Designing a minibinder against MraZ

The target is the transcriptional regulator MraZ from a Calditrichota bacterium: MARYNFTGEYSCTLDSKRRFNLPSAIRKLIGPEAESTLVFAPGIEENNIYVYPLDEWNKLVARLSKVPMNNHRAQRFIRRFVGGAYQVAIDSQGRLMPPKNLYDKMGIKNEMIILGTINKLEVWDPRTYQAYLDEDKLSLAELVEEINFTDQNHDAAG

The starting design is an 80-residue minibinder: SRFEEVAARFRRAVEPYVKDNPKAEAFMLINLGPGETLEQLLRFVLRLGVTDPEARRRIVRLAAELAEAGAEQLEEEARQ

The predicted pose of the binder on its target:
Amino acid sequence: MARYNFTGEYSCTLDSKRRFNLPSAIRKLIGPEAESTLVFAPGIEENNIYVYPLDEWNKLVARLSKVPMNNHRAQRFIRRFVGGAYQVAIDSQGRLMPPKNLYDKMGIKNEMIILGTINKLEVWDPRTYQAYLDEDKLSLAELVEEINFTDQNHDAAG
Amino acid sequence: SRFEEVAARFRRAVEPYVKDNPKAEAFMLINLGPGETLEQLLRFVLRLGVTDPEARRRIVRLAAELAEAGAEQLEEEARQ
């Protein structure tokens, strides 16, 4: 089993101590190489959170370390992305205490949506996620229609 | 590999729209890879704000080709 295959959409709620239970389907996929640790990082769209098992995080950081130091814009992004990340332990009962600062920044209160996106998870405020789905689907439909229209017309004209 | 060949063409096609766009630069650095689906790539293209219709159509076609090549590469890796 070389890679994670996170899938599915889960609703989770923080308890009074700001912990939540990692869905069992997700927890079962996290191997010992992750050292019972998840890394919460600011999502690049600035409206969600990316979550990586520690072993996947280390692979990502290793890749980022190869960016030339004179690429100042990329290095500035890396500093913010890595510097804004929090390592969080999974306790023996499968619970996490996520970083309050990052949740506050993304508008996530006590309820969250967790998505599996293959090698990482995404955490969203439920209302933000629904708005994203509504607007993104409409715009994507327009682009997909453009593909189909162009193929049909160009083939016929050619 | 086919994915890398298509990715090189995709990178060239989007370059004018990425170089002044910090979020797009982040996507190219963090997210671009064989696991990105067509939906994810089209969302990226949407957010680039490509106003030239011919450029947009070329980029969208390359995104479709890239998603297909990525899926083929992951399928091949899974069999190994």
């Amino acid at each position: 089993m070389a890679r994670y295959n996170f899938t599915g959409e889960y609703s989770c709620t923080l308890d009074s101590k700001r912990r939540f239970n990692l869905p069992s389907a997700i927890r079962k996929l996290i191997g010992p190489e992750a050292e019972s640790t998840l890394v919460f990082a600011p999502g690049i769209e600035e409206n969600n959170i990316y979550v990586y098992p520690l072993d996947e995080w280390n692979k990502l950081v290793a890749r980022l370390s190869k960016v030339p130091m004179n690429n100042h814009r990329a290095q500035r992004f890396i500093r913010r992305f890595v510097g804004g990340a929090y390592q969080v332990a999974i306790d023996s009962q499968g619970r996490l205490m996520p970083p309050k600062n990052l949740y506050d920044k993304m508008g996530i209160k006590n309820e969250m949506i967790i998505l599996g996106t293959i090698n990482k998870l995404e955490v969203w405020d439920p209302r933000t996620y629904q708005a994203y789905l509504d607007e993104d689907k409409l715009s994507l439909a327009e682009l997909v229609e453009e593909i189909n229209f162009t193929d049909q017309n160009h083939d016929a004209a050619g | 590999s086919r994915f890398e060949e298509v990715a090189a063409r995709f990178r060239r096609a989007v370059e004018p729209y990425v170089k002044d766009n910090p979020k797009a630069e982040a996507f190219m650095l963090i997210n671009l890879g064989p696991g990105e689906t067509l939906e994810q790539l089209l969302r990226f293209v949407l957010r680039l704000g490509v106003t030239d219709p011919e450029a947009r159509r070329r980029i969208v076609r390359l995104a479709a080709e890239l998603a297909e090549a990525g899926a083929e590469q992951l399928e091949e890796e899974a069999r190994q």

The binder's helix 2 lies against a hydrophobic patch of the target that includes Ile44, Leu64, Phe77 and Phe81, with Arg73 at its edge. Helices 3 and 4 meet the target's helical stretch from Tyr132 to Ile147. All structures and effects on binding here are computed, not measured, and reflect how a modelled interface was rated. Each mutant is made from and compared with the template, the best design so far, and every edit is to the binder.

1. What does K19Y + L46Y do, in a loop and in helix 3? Predicted affinity is essentially unchanged, so the template stays. Lys19 hydrogen-bonds through its backbone to the target's Arg73, which Tyr19 only grazes. Tyr46 rests against the target's Ser139 just as leucine does, so the larger ring finds no new partner.

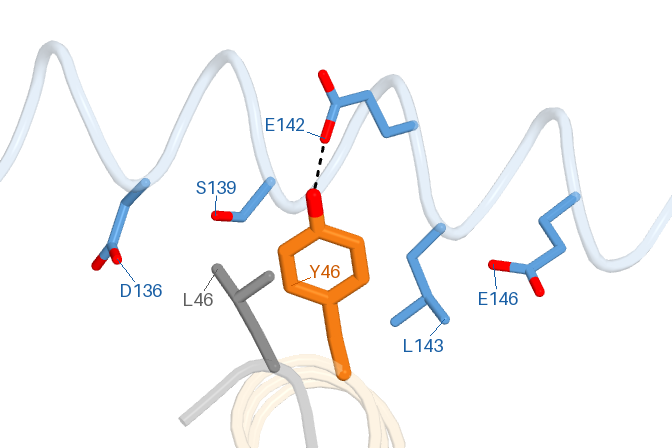
L46Y near the target's Asp136, Ser139 and Leu143, with the old side chain gray, the new one orange and target residues blue. Only one of the repeated predictions is pictured each time, with dashes for its possible hydrogen bonds; some don't hold up in repeat predictions, and the text doesn't count them.

2. How does E25Q, in helix 2, fare? The prediction comes out about level, and the edit is not kept. Glu25 forms a salt bridge with the target's Arg73, whereas the similarly sized but neutral glutamine hardly reaches it. That charge pair appears dispensable here.

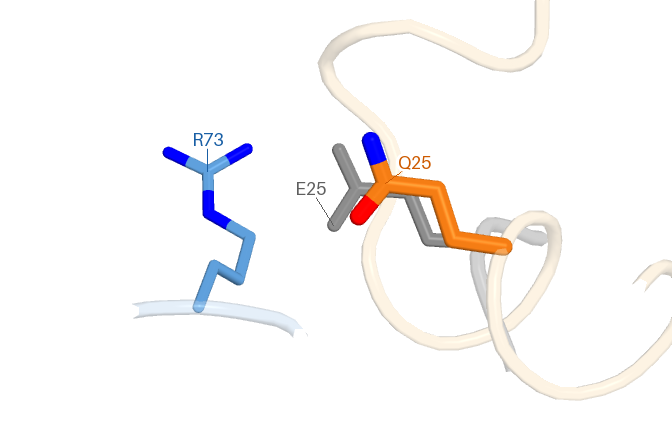
E25Q beside the target's Arg73.

3. What follows from E25L + A26Y + L29F, all in helix 2? Predicted affinity falls sharply, and the mutant is dropped. In the template, Glu25 pairs with the target's Arg73, Ala26 fits against its Ile44 and Phe77, and Leu29 against its Leu64 and Ile78. The mutant cannot be placed reliably on the target. The new rings may overfill a close-fitting patch, though no edit is isolated.

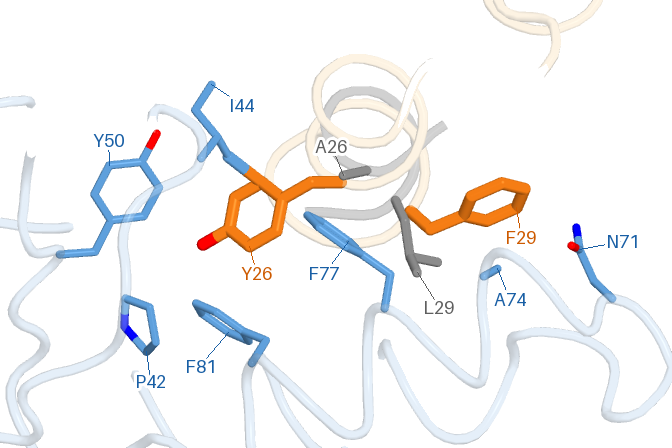
L29F and A26Y near the target's Ile44, Ala74, Phe77 and Phe81.

4. What is the effect of G35H, in the loop after helix 2? It is predicted to strengthen binding, and this mutant becomes the template. Glycine scarcely meets the target's Ile118, but histidine lies against Ile118 and Asn119 and hydrogen-bonds to the latter. A ring with polar nitrogens plausibly suits this half-greasy, half-polar spot. Elsewhere, the binder's Asp20 gains a salt bridge with the target's Arg73.

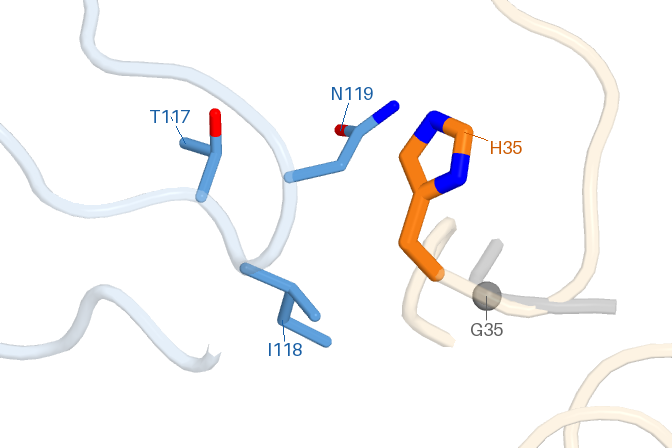
G35H beside the target's Thr117, Ile118 and Asn119.

5. How does E25F + N31Y, in helix 2, compare? It is a far poorer predicted binder and is discarded. The edits remove Glu25's salt bridge with the target's Arg73 and the Asn31 amide that hydrogen-bonds to its Tyr50, and no dependable binding mode emerges. Since E25Q gives up the bridge harmlessly, added bulk or the loss of Asn31 is the likelier cause.

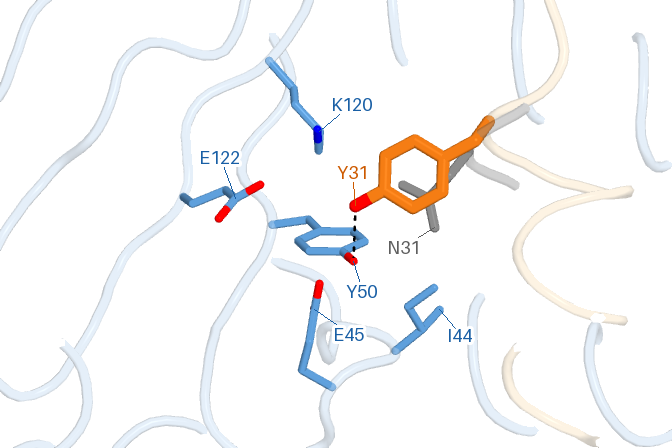
N31Y near the target's Tyr50, Lys120 and Glu122.

6. What happens with V60Y, in helix 4? Predicted affinity is lower, so the template stands. Valine nestles against the target's Leu143 and Ile147, while tyrosine lies against its Glu146 instead. The binder's Leu29 also slips off the target's Leu64 and Ile78, suggesting that the ring is too large and shifts the whole binder.

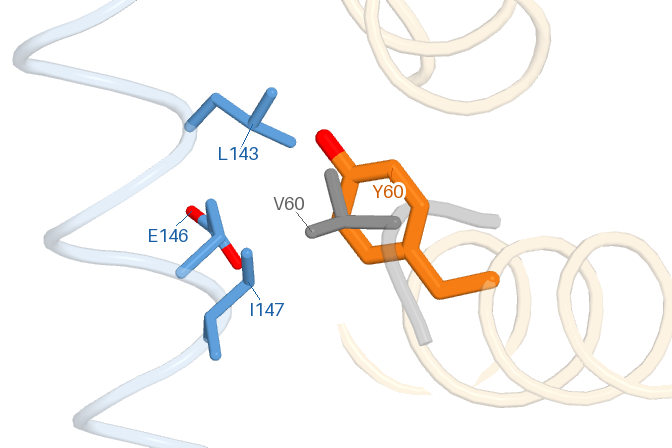
V60Y beside the target's Leu143, Glu146 and Ile147.

7. Where does T51E + L74Y, in a loop and helix 4, leave the design? It comes out ahead in the prediction and is the new template. Position 51 has no lasting contact before or after. Leu74 only brushes the target's Ala2 and Ile118, whereas Tyr74 settles against its Tyr4 and Ile118 and hydrogen-bonds to the Tyr4 backbone. The longer reach is a plausible explanation, but neither edit is tested alone.

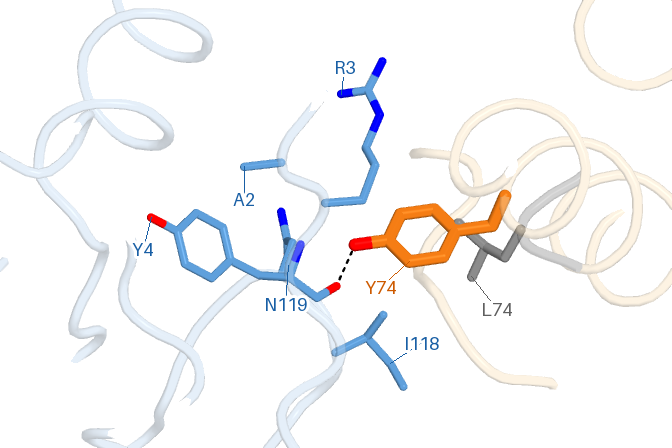
L74Y near the target's Arg3, Tyr4 and Ile118.

8. What comes of E25A + E65V, in helices 2 and 4? The pair is predicted to weaken binding and is set aside. Ala25 cannot pair with the target's Arg73, and the binder's Asp20 loses its bridge to that arginine too. Position 65 makes no consistent contact either way. Losing both acidic partners of Arg73 may matter, although E65V could contribute indirectly.

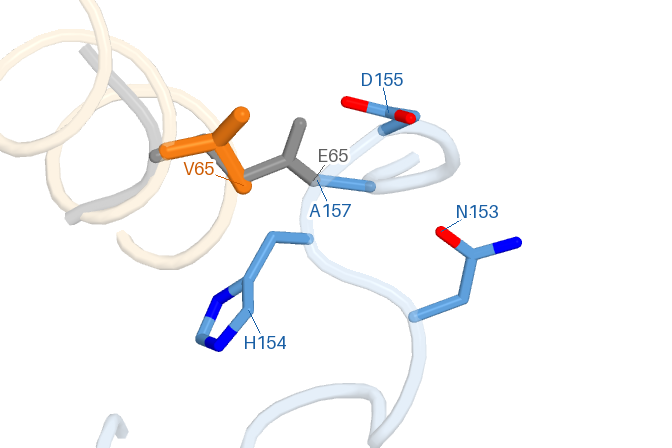
E65V near the target's Asn153, His154 and Asp155.

9. What does G33E do, in the loop after helix 2? Predicted affinity falls, and the template is retained. Glycine has no regular partner, while glutamate forms a salt bridge with the target's Arg63. However, the binder's Asn31 no longer rests against the target's Tyr50, and its Tyr74 trades the target's Tyr4 for Arg3 as a packing partner. In this setting, those shifts may outweigh the new bridge.

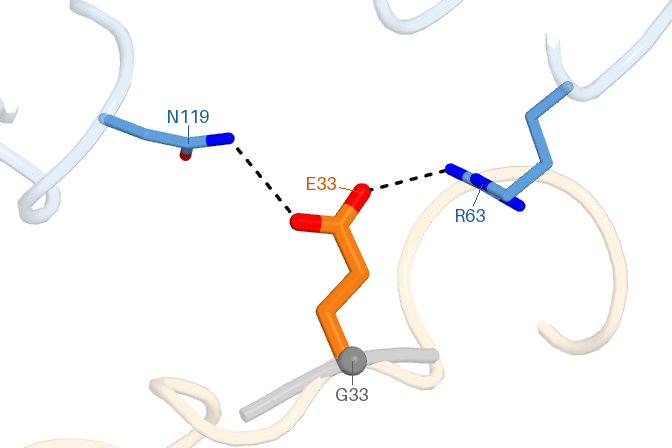
G33E near the target's Arg63 and Asn119.

10. How does R9Q + Y74R, in helices 1 and 4, fare? Predicted affinity holds roughly steady, and neither edit is adopted. Position 9 stays out of sustained contact. Arg74 gives up the tyrosine's contacts with the target's Tyr4 but still lies along its Ile118. This suggests that a long side chain reaching Ile118 can serve without being aromatic.

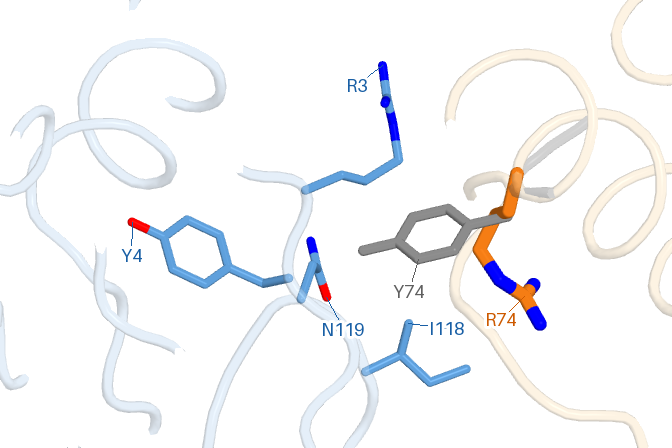
Y74R near the target's Tyr4 and Ile118.

11. What is the result of G33E + Y74R? This mutant comes out behind in the prediction and is not kept. Glu33 again pairs with the target's Arg63, and Arg74 again keeps Ile118 while losing Tyr4. Since G33E alone also trails and the previous Y74R mutant is level, the glutamate is the likelier liability on this template.

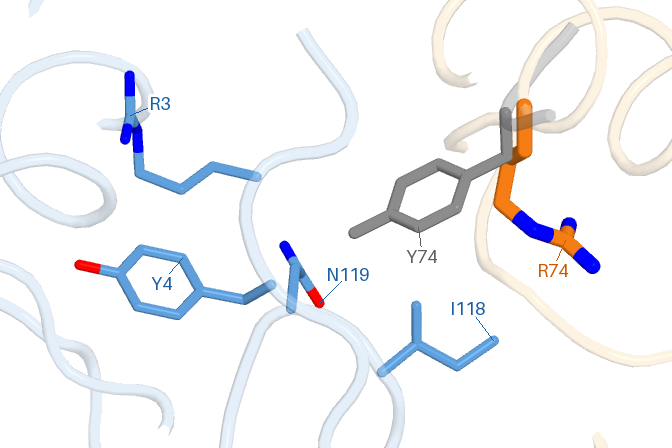
Y74R near the target's Arg3, Tyr4 and Ile118.

12. What about E77W, near the end of helix 4? It makes little difference to predicted binding, so the template stays. Glutamate has no stable contact, whereas tryptophan leans against the target's Arg3. Meanwhile, the binder's Arg47 loses a salt bridge with the target's Glu135, which may offset any benefit.

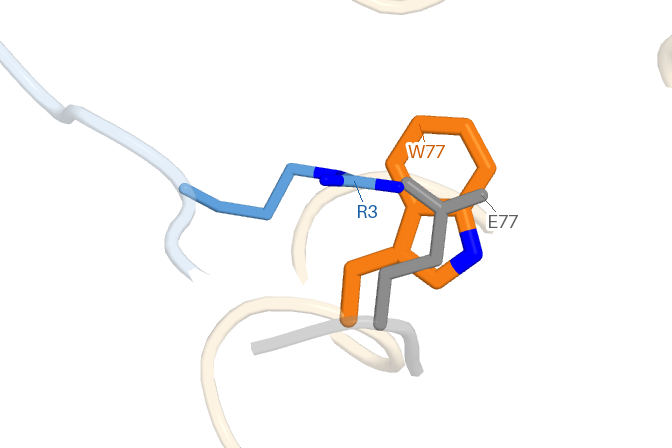
E77W beside the target's Arg3.

13. How does E25Q + H35D compare? Predicted affinity is much lower, and the mutant is rejected. Gln25 again loses the bridge to the target's Arg73. Asp35 hydrogen-bonds to the target's Asn119 but lacks histidine's contact with Ile118. E25Q is neutral on the starting design, so suspicion falls on the short, charged aspartate, a poor neighbor for isoleucine.

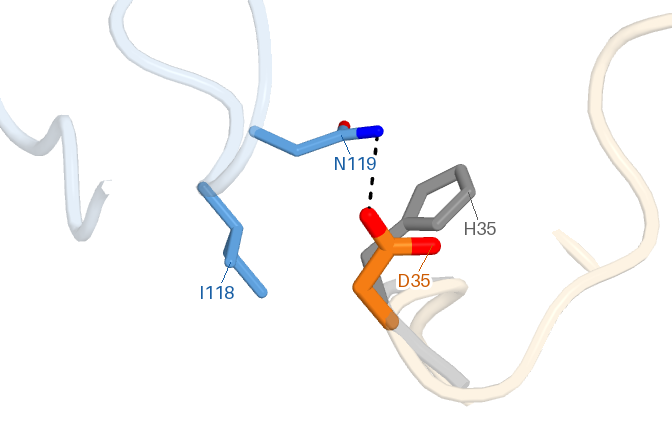
H35D beside the target's Ile118 and Asn119.

14. What is the effect of N31M, in helix 2? It is predicted to weaken binding greatly and is dropped. Methionine touches the target's Tyr50 and Lys120 but does not reproduce asparagine's hydrogen bond to Tyr50. The backbone hydrogen bonds from the binder's Leu29 and Ile30 to the target's Arg63 also disappear. The small amide probably helps seat this end of the helix.

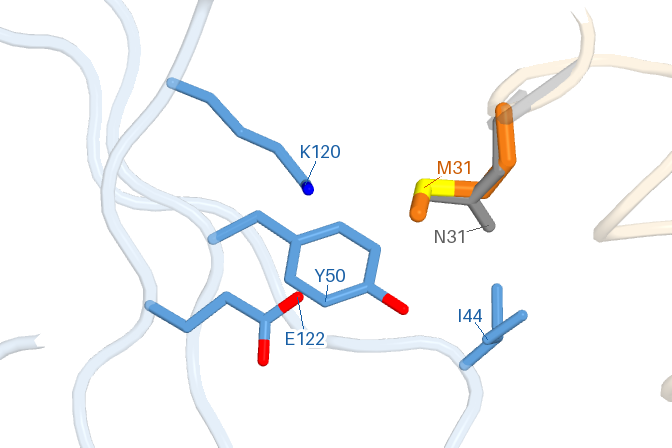
N31M near the target's Tyr50, Lys120 and Glu122.

15. What happens with R12E + G33E + E36I, in helix 1 and the loop after helix 2? Predicted affinity rises, and this mutant becomes the template. Glu33 bridges to the target's Arg63, Ile36 loses glutamate's faint contact with the target's Lys120, and position 12 has no firm contact. The binder's Arg47 gains a bridge to the target's Glu46. The same Glu33 bridge appears in mutants that trail, so R12E, E36I or the combination must matter. Perhaps removing Glu36 eases repulsion within the loop, but the contacts do not settle this.

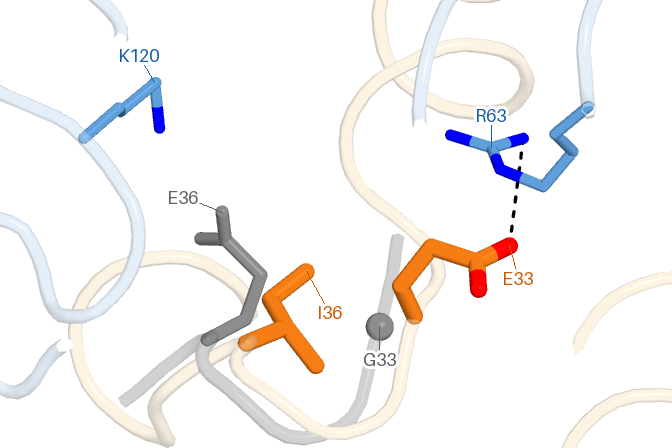
G33E and E36I near the target's Arg63 and Lys120.

16. What does R43E, in helix 3, do? The mutant is a poorer predicted binder, and the template stands. Arginine lies against the target's Tyr132 and forms a salt bridge with its Asp136. Glutamate hydrogen-bonds to Tyr132 but brings a negative charge close to Asp136, and the binder's Arg47 loses its bridges to the target's Asp136 and Glu46. Charge repulsion is the likely cost.

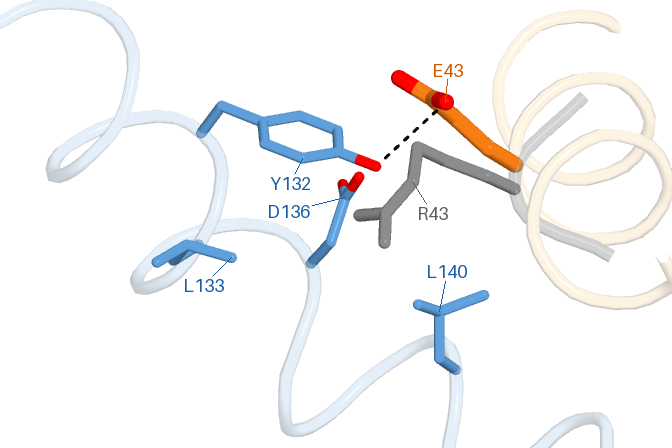
R43E near the target's Tyr132, Asp136 and Leu140.

17. How does I30M + H35I fare? It comes out far behind in the prediction and is discarded. Met30 keeps the target's Leu64, Phe77 and Phe81 and adds Leu60, but loses Ile44 and Tyr50. Ile35 still touches the target's Ile118 and Asn119, without histidine's hydrogen bond. The binder's Asn31 also loses its bond to the target's Tyr50. Either edit could be responsible.

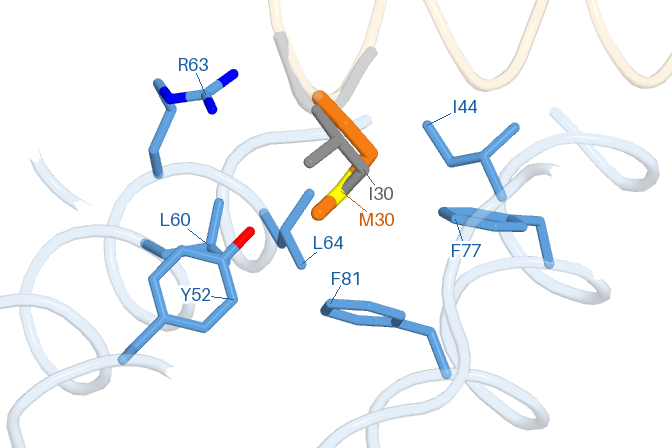
I30M among the target's Ile44, Leu60, Leu64, Phe77 and Phe81.

The best design is mutant 15, which carries R12E + G33E + H35 from the G35H edit, together with E36I + T51E + L74Y. Its modelled interface is confident and its predicted affinity is far higher than at the start: SRFEEVAARFREAVEPYVKDNPKAEAFMLINLEPHITLEQLLRFVLRLGVEDPEARRRIVRLAAELAEAGAEQYEEEARQ

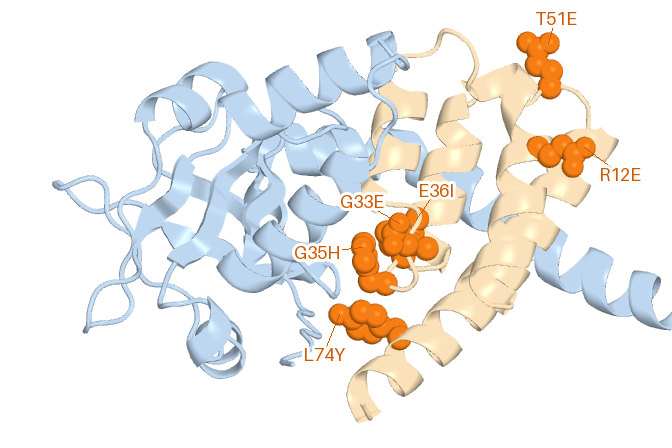
The final complex, with the target pale blue, the binder pale orange and side chains that differ from the start shown as orange spheres.

On this target, the predictions favor a close-fitting hydrophobic face on helix 2, with Ala26, Leu29 and Ile30 against the target's Ile44, Leu64, Phe77 and Phe81, and a compact Val60 against its Leu143 and Ile147. They favor a small amide at binder position 31 for the target's Tyr50, and histidine at 35, which both covers the target's Ile118 and bonds to its Asn119. At position 74, tyrosine or arginine can reach Ile118.

Around this core, the predictions favor a positive charge at binder position 43 facing the target's Asp136, and probably an acidic partner for its Arg73. Glu33 opposite the target's Arg63 is favored only in combination with R12E + E36I. They disfavor a large ring at 60, methionine at 31, an acid at 43 and, less certainly, aromatic bulk along helix 2 or aspartate at 35.